Reading a minibinder's interface with an EthD domain-containing protein

The starting design is a 74-residue helical minibinder that sits against an EthD domain-containing protein from Actinomycetota, mainly through its first and third helices.

Target sequence: MPKGVMVIQTSPSDPSREDEFNEWYSNTHLPEVCEVPGIVAARRYRVLDDTDPARHSYLAIYELEADDLTATLKELRARTASGQIGLSDTLRLDPPPSIAIYELLE

Starting binder sequence: NSYGLSREDIRELMPLARKFMRKVVEWEDNGYPDEDKRAAEEAKQEFVDGLAARLPNEEAVDRMFSNILAAFMA

Predicted starting complex, target first:
């Protein structure tokens, strides 16, 4: 069965809203994304050592496991387009989230 | 906010971006018919017009168009 990861880097839109952003992402967003068939788990990380002027403070790694990973990502896109997976105005838009998807090498 | 978009501006722009995304998804799901392509192009223009009304130049519009769409995959 194909496996992979979706690697998402994000930041709060304003430092004063960091707690609101993290509460939304961890308690609302993460569960909604993990309801997509084929997105089976997720973990969140905070930047530990910022020696690069990287613009993102948070990392989410979603574990993907499905017979057709492309179908999983299509369903994710459809749910965000329909509003079934919502967004928060606490999410920084400039610079935008960084999004990368990798398939497991076996 | 890098371009001075207020919280109210974002609240007003996000529905336009979502409508555009819905039209693109429908166009793909229906097998790329010309009617749905035109609907997606119209929704795209509405979103671009909304950005242009709130941003100082075309470079800012192009950047925020891409940034907001990327946010829907975050």
């Amino acid at each position: 069965m194909p496996k992979g990861v979706m690697v998402i880097q994000t930041s709060p839109s304003d430092p004063s809203r960091e707690d609101e952003f993290n509460e939304w992402y961890s308690n609302t967003h993460l569960p909604e994304v993990c309801e997509v068939p084929g997105i089976v788990a997720a973990r969140r990380y905070r930047v530990l050592d910022d020696t690069d002027p990287a613009r993102h403070s948070y990392l989410a790694i979603y574990e993907l496991e499905a017979d057709d990973l492309t179908a999983t990502l299509k369903e994710l896109r459809a749910r965000t387009a329909s509003g079934q997976i919502g967004l928060s105005d606490t999410l920084r838009l400039d610079p935008p989230p960084s999004i990368a998807i990798y398939e497991l090498l076996e | 906010n890098s371009y001075g978009l207020s919280r109210e501006d974002i609240r007003e722009l996000m529905p336009l971006a979502r409508k555009f995304m819905r039209k693109v998804v429908e166009w793909e799901d229906n097998g790329y018919p010309d009617e749905d392509k035109r609907a997606a192009e119209e929704a795209k223009q509405e979103f671009v017009d909304g950005l242009a009304a709130r941003l100082p130049n075309e470079e800012a519009v192009d950047r925020m168009f891409s940034n907001i769409l990327a946010a829907f995959m975050a």

Binder helix 1 lies along the target's helix from K74 to S82, with binder E28 and D29 forming salt bridges to target R77 and K74. Helix 3 meets the target loop carrying L93, D94, P96 and P97, and the binder's tip reaches target Y25 and H29. Every structure and binding outcome here is computed, with nothing measured. Each round makes one swap in the running best, initially this design.

1. Binder R18, in helix 1, hydrogen-bonds to the backbone of target T80 and rests against G83. Is the R18K variant worse at binding than the running best? Prediction: no, they're comparable. Lysine gives up those contacts and leans on target A81, while binder M73 picks up target I99. The hydrogen bond seems dispensable when another long, flexible, positive side chain takes over. R18 stays.

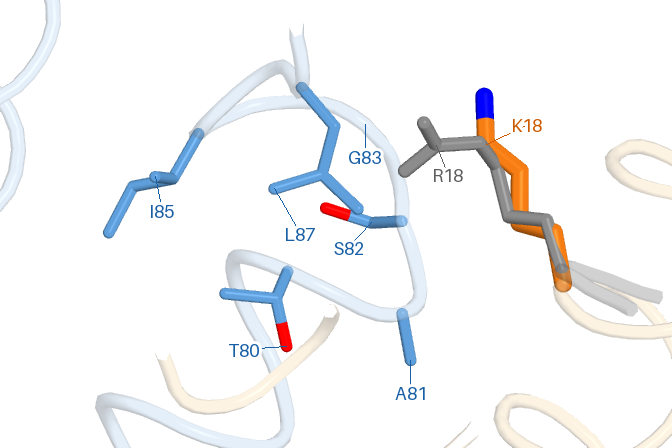
R18K beside target T80, A81 and G83, with the old side chain gray, the new one orange and target residues blue, as in all the close-ups. Each close-up shows one of several predicted models, with close polar atoms joined by dashes; the text counts only contacts that most of the models share.

2. Take the same arginine, with its hold on target T80 and G83. Does R18W cost us anything in binding to the target? Prediction: yes, binding is lost. Tryptophan only grazes target T80 and A81. Since lysine also lacks the hydrogen bond, the likelier trouble is a rigid, bulky ring that cannot settle against this surface as a flexible chain can. We keep R18.

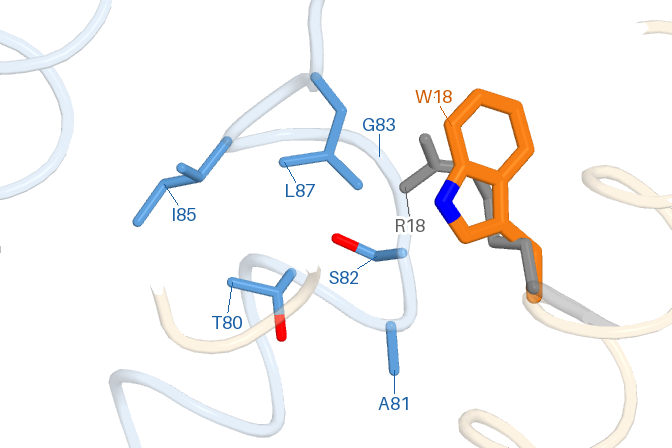
R18W with target T80, A81, G83 and their neighbors.

3. Binder F72, in helix 3, lies against target L87 and makes a backbone hydrogen bond to T80. Say we engineer F72L into the binder. Gain, loss, or no real change in binding? Prediction: no real change. Leucine now sits against target T80. Binder M21 and V25 gain contact with target T80 and R77, while binder M64 and N67 lose contacts with target D94. The trades appear to balance, and F72 stays.

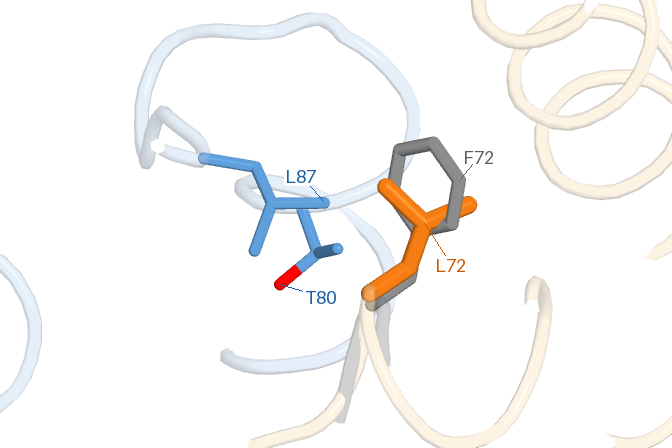
F72L next to target T80 and L87.

4. Binder A70, also in helix 3, just brushes target P96, P97 and I99. What does A70T do to binding? Prediction: it strengthens binding. Threonine makes proper contact with those same residues. Proline rings and isoleucine offer a nonpolar surface, and a slightly larger, branched side chain probably fills the gap that alanine leaves. A70T joins the running best.

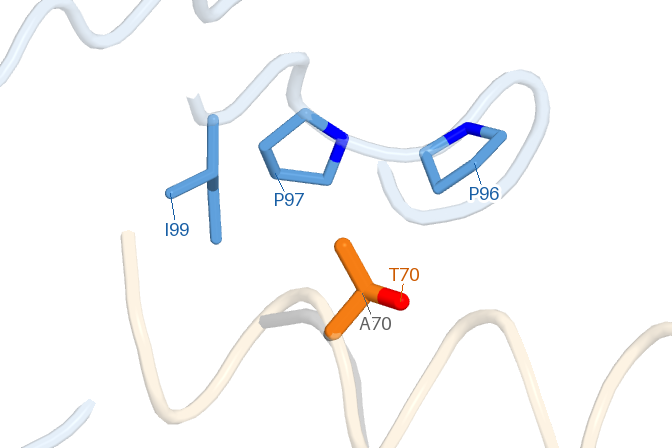
A70T facing target P96, P97 and I99.

5. Binder Y3, in the opening loop, has only slight contact with target D94. What is your verdict on Y3R: tighter, looser, or the same binding? Prediction: the same. Arginine could in principle pair with that aspartate, but it finds no lasting partner on the target, perhaps because this end of the chain is mobile. Y3 remains.

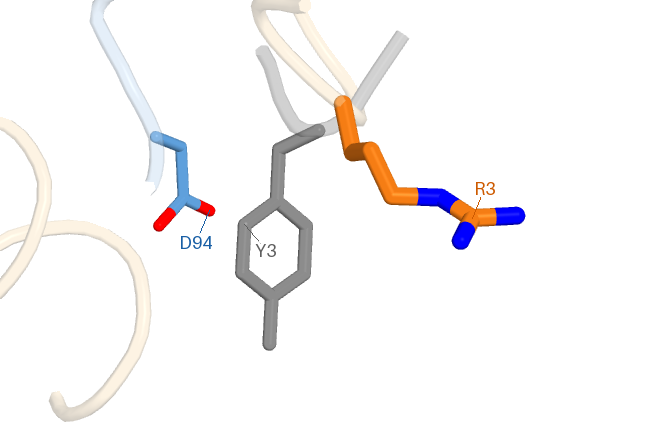
Y3R shown with target D94.

6. Binder M14, in helix 1, only skims target L87. Does the binder bind the target better with M14Y? Prediction: yes, better. Tyrosine lies against both L87 and L93 of the target. Binder I10 gains target D89 and binder I68 gains L93, although binder M64 loses its contact with target D94 and N67 its hydrogen bond there. A broad ring spanning the leucines plausibly outweighs those losses. M14Y is carried forward alongside A70T.

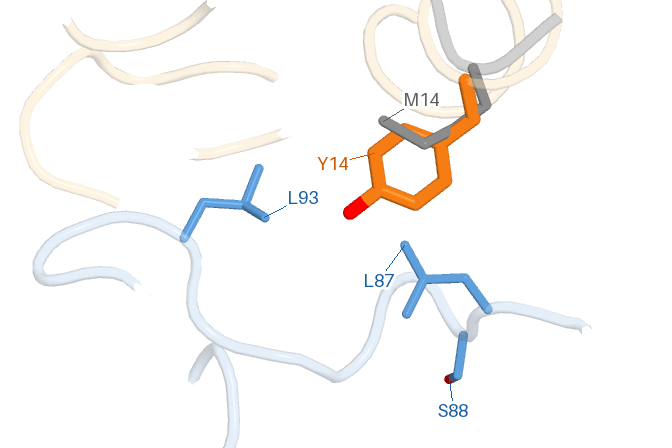
M14Y near target L87, S88 and L93.

7. Binder S66, in helix 3, has no persistent contact with the target. Is the S66D variant a worse binder than the running best? Prediction: no, the two are comparable. Aspartate makes no steady contact either, so the added charge apparently has nothing to act on. S66 is retained.

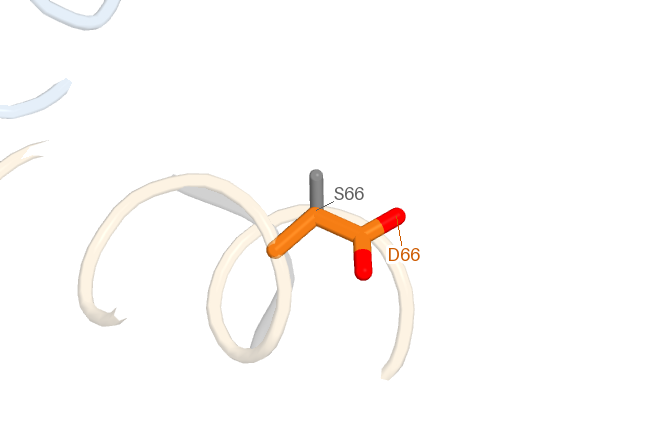
S66D, with no target residue near enough to draw.

8. Binder E8, in helix 1, holds on to nothing on the target. Does reversing its charge with E8K cost us any binding? Prediction: no cost; binding holds. Lysine is equally unengaged, which suggests that the sign of the charge matters little here. We keep E8.

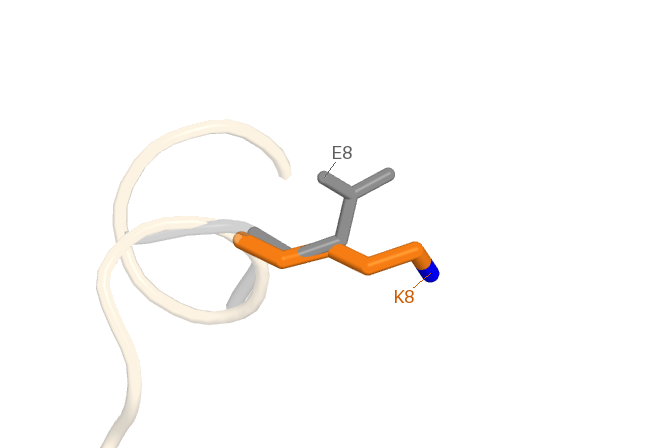
E8K, with no target residue within drawing range.

9. Return to binder Y3 and its glancing contact with target D94. Suppose we put in Y3W: gain, loss, or no real change? Prediction: no real change. Tryptophan rests against target D94 and hydrogen-bonds to it. Binder V25 gains target A78, but binder N67 loses its packing against target L93. With tyrosine, arginine and tryptophan faring alike, this position seems to contribute little. Y3 stays.

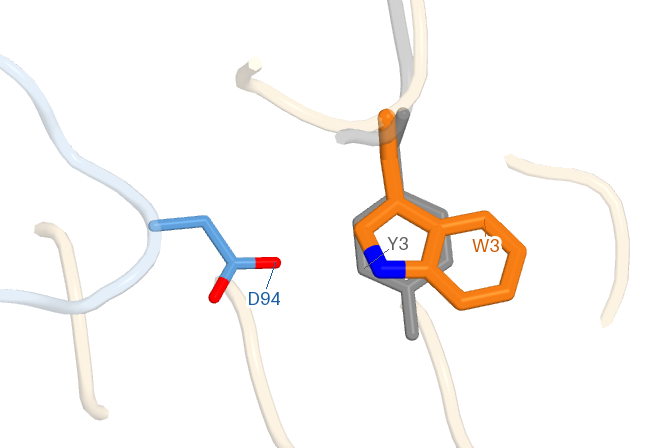
Y3W alongside target D94.

10. Binder A39, in helix 2, makes no lasting contact with the target. What does A39E do to binding? Prediction: nothing notable; binding holds steady. Glutamate finds no partner either, as we might expect on a helix outside the interface. The running best is unchanged.

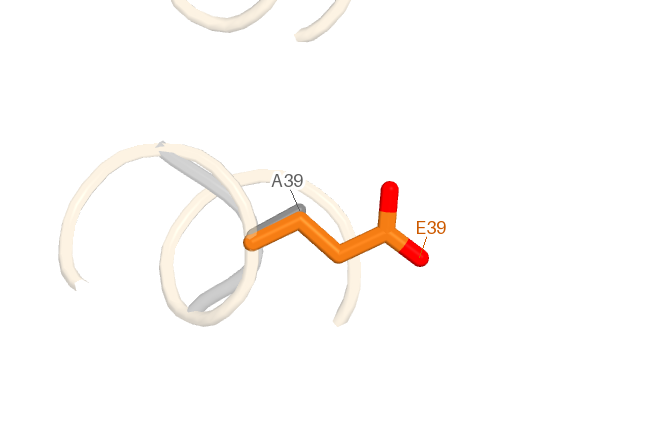
A39E, with no target residue close enough to show.

11. Binder A74, the last residue of the chain, touches target P97 and hydrogen-bonds through its backbone to target Y25. Give a verdict on A74E: tighter, looser, or the same? Prediction: looser. Glutamate reaches target I8 and I99 and has a hydrogen bond to Y25, but it leaves P97, and binder T70 loses target P97 and I99. The longer side chain probably pushes the end of helix 3 out of place, and its charge may sit poorly among nonpolar neighbors. A74 stays.

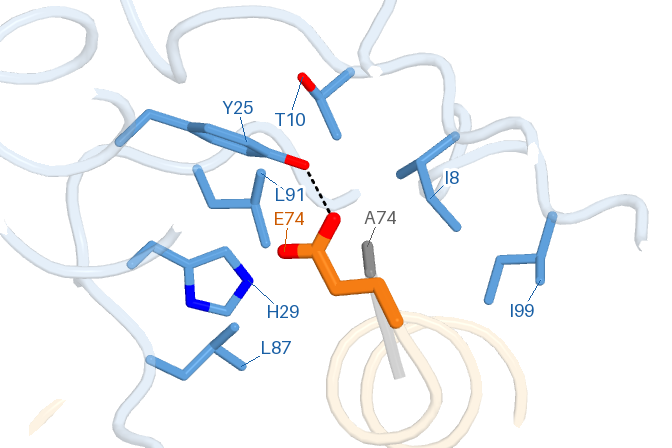
A74E among target I8, Y25, H29, I99 and nearby residues.

12. Binder N67, in helix 3, hydrogen-bonds to the backbone of target L93 and nestles against L93 and P96. Is binding better with N67R? Prediction: no, worse. Arginine forms a salt bridge with target D94 and touches P96, but lets go of L93. Binder Y14 and I68 also lose target L93, and binder T70 loses P96, while binder V25 gains target A78. The new charge pair seems a poor exchange for the disturbed nonpolar packing. We keep N67.

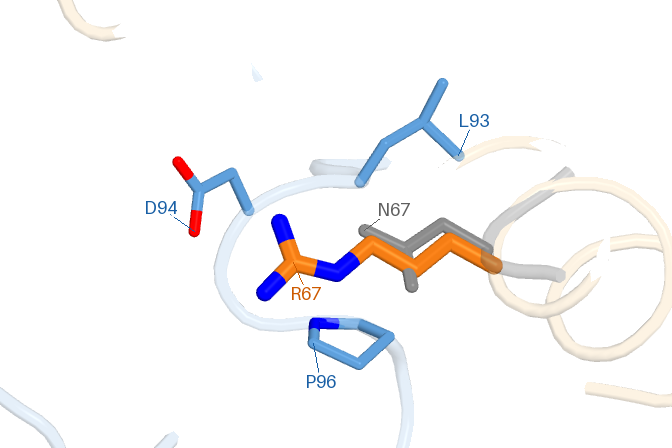
N67R beside target L93, D94 and P96.

13. Binder S2, in the opening loop, now only brushes target D94. Does the S2N variant bind worse than the running best? Prediction: no, they're comparable. Asparagine hydrogen-bonds to the backbone of target L93 and D94 and touches L93, and binder N67 regains its hydrogen bond to target D94. Such exposed bonds may do little more than replace bonds to water. S2 remains.

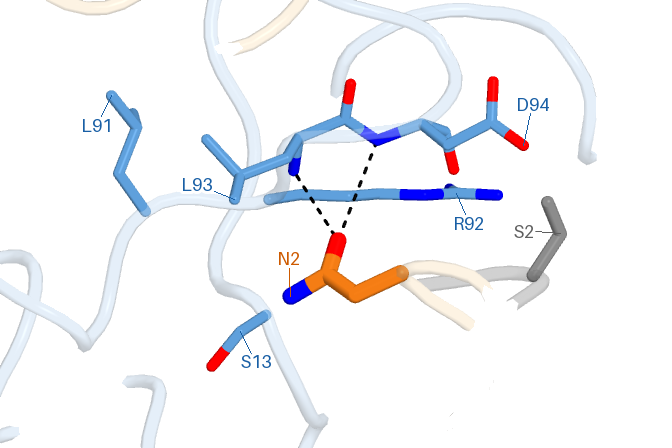
S2N near target L93 and D94, with the old binder overlaid on the new pose.

14. Binder N1 makes faint contact with target S13, L93 and D94. Do we pay anything in binding for N1S? Prediction: no, binding holds. Serine keeps only a light touch on target D94, so the other faint contacts presumably add little. N1 stays.

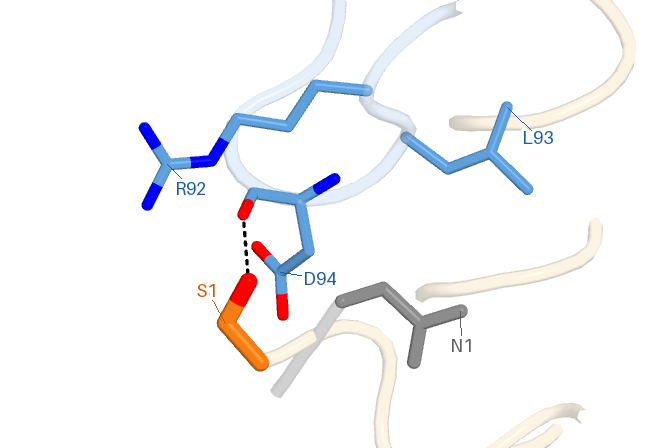
N1S with target R92, L93 and D94.

15. Binder D29, in helix 1, forms a salt bridge with target K74. Say we engineer in D29Q. Gain, loss, or no real change in binding? Prediction: no real change. Neutral glutamine drops the bridge and merely grazes target A78, while binder V25 gains contact with target A78 and A81. Either this peripheral bridge is worth little or the new packing makes up for it. D29 is retained.

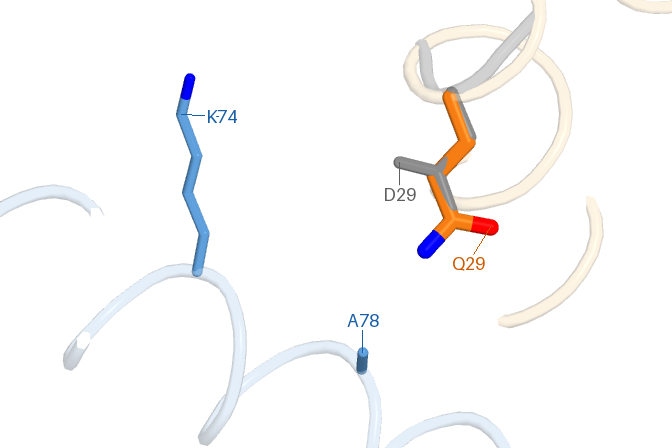
D29Q next to target K74 and A78.

16. Consider binder N67 again, bonded to the backbone of target L93 and resting on L93 and P96. What does N67Y do to binding? Prediction: nothing notable. Tyrosine loses the hydrogen bond but lies across target L93, D94 and P96. Arginine loses that bond too, so what separates them is probably that tyrosine preserves the packing around L93. N67 stays.

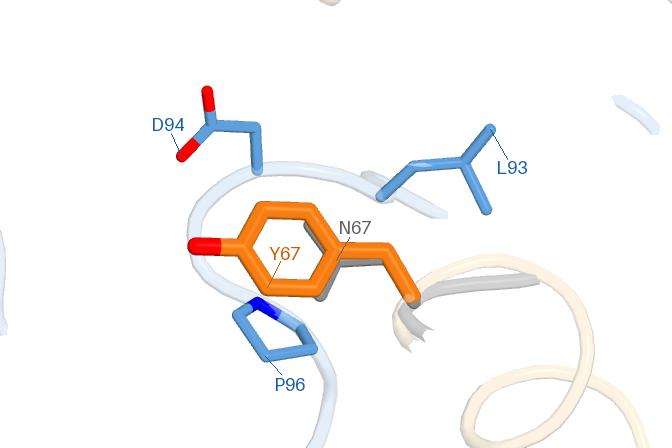
N67Y against target L93, D94 and P96.

17. Back at the tip, binder A74 has its backbone bond to target Y25 and its contact with P97. Your verdict on A74D: tighter, looser, or the same binding? Prediction: looser. Aspartate keeps neither interaction and only skims target I8, T10, H29, V33 and I99. Binder T70 again loses target P97 and I99, and binder M73 loses target R77. The shorter acid seems to unseat the helix end too. We keep A74.

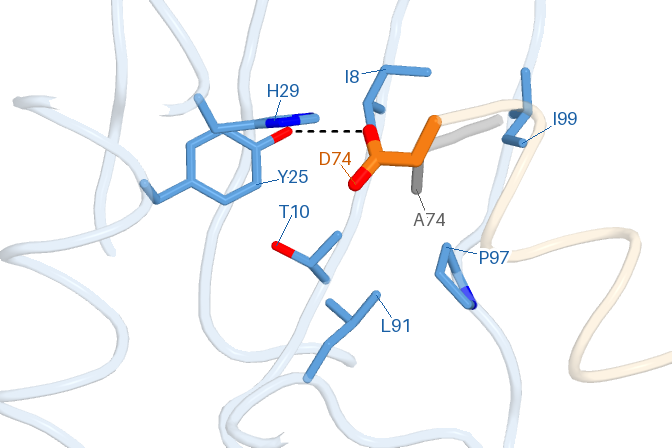
A74D surrounded by target residues including I8, T10, Y25, H29 and I99.

18. Stay with binder A74, which meets target Y25 and P97. Does the binder do better with A74L? Prediction: no, worse. Leucine contacts target L87, L91 and P97, and binder R7 gains packing against target D89, but the bond to target Y25 disappears. Binder Y14 loses target L93, and binder T70 once more loses target P97 and I99. Because an uncharged side chain causes that same loss at T70, size is a likelier common cause than charge. A74 remains.

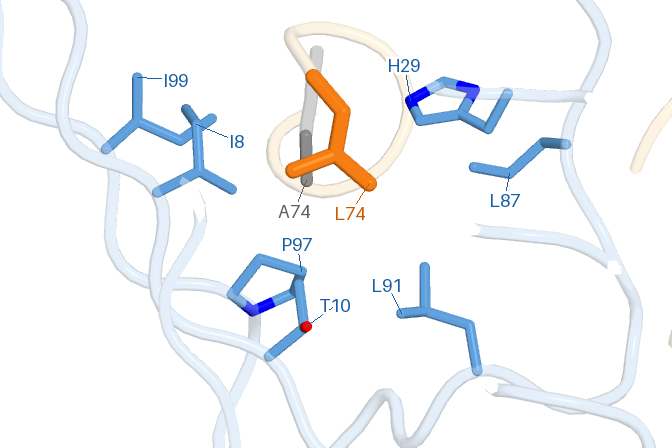
A74L with target L87, L91, P97 and their neighbors.

The best design overall is M14Y/A70T. It is predicted to bind far better than the starting design, and its interface is modelled with confidence.

Final binder sequence: NSYGLSREDIRELYPLARKFMRKVVEWEDNGYPDEDKRAAEEAKQEFVDGLAARLPNEEAVDRMFSNILTAFMA

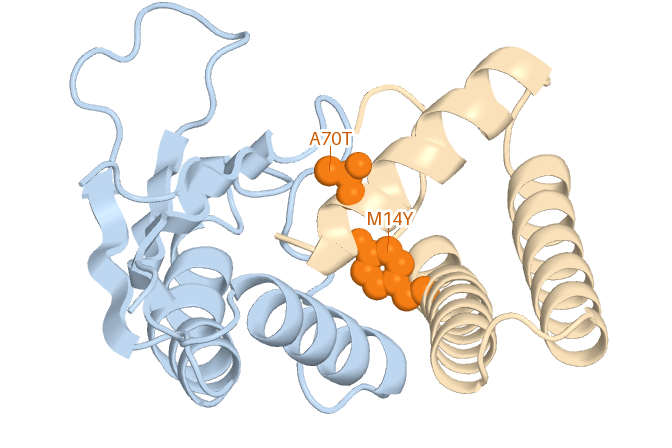
The whole final complex, with the target pale blue, the binder pale orange and the side chains changed from the start as orange spheres.

So what does this target want from a binder? The predictions favor close packing over its nonpolar loop residues: an aromatic ring such as tyrosine at binder position 14 to span target L87 and L93, and a small branched side chain such as threonine at 70 to meet target P96, P97 and I99. They favor a residue at 67 that stays on target L93, either asparagine or tyrosine, and a small alanine at 74, with its backbone bonded to target Y25.

Along the target's helix, the predictions favor a flexible arginine or lysine at binder position 18 and accept phenylalanine or leucine at 72. Binder M21, V25 and M73 add nonpolar contact there and E28 pairs with target R77, though no round tests them. The swaps tried at binder positions 1, 2, 3, 8, 29, 39 and 66 make little computed difference. The things to avoid, by these predictions, are tryptophan at 18, larger side chains at 74, and an arginine at 67 that reaches target D94 at the expense of the packing around L93 and P96.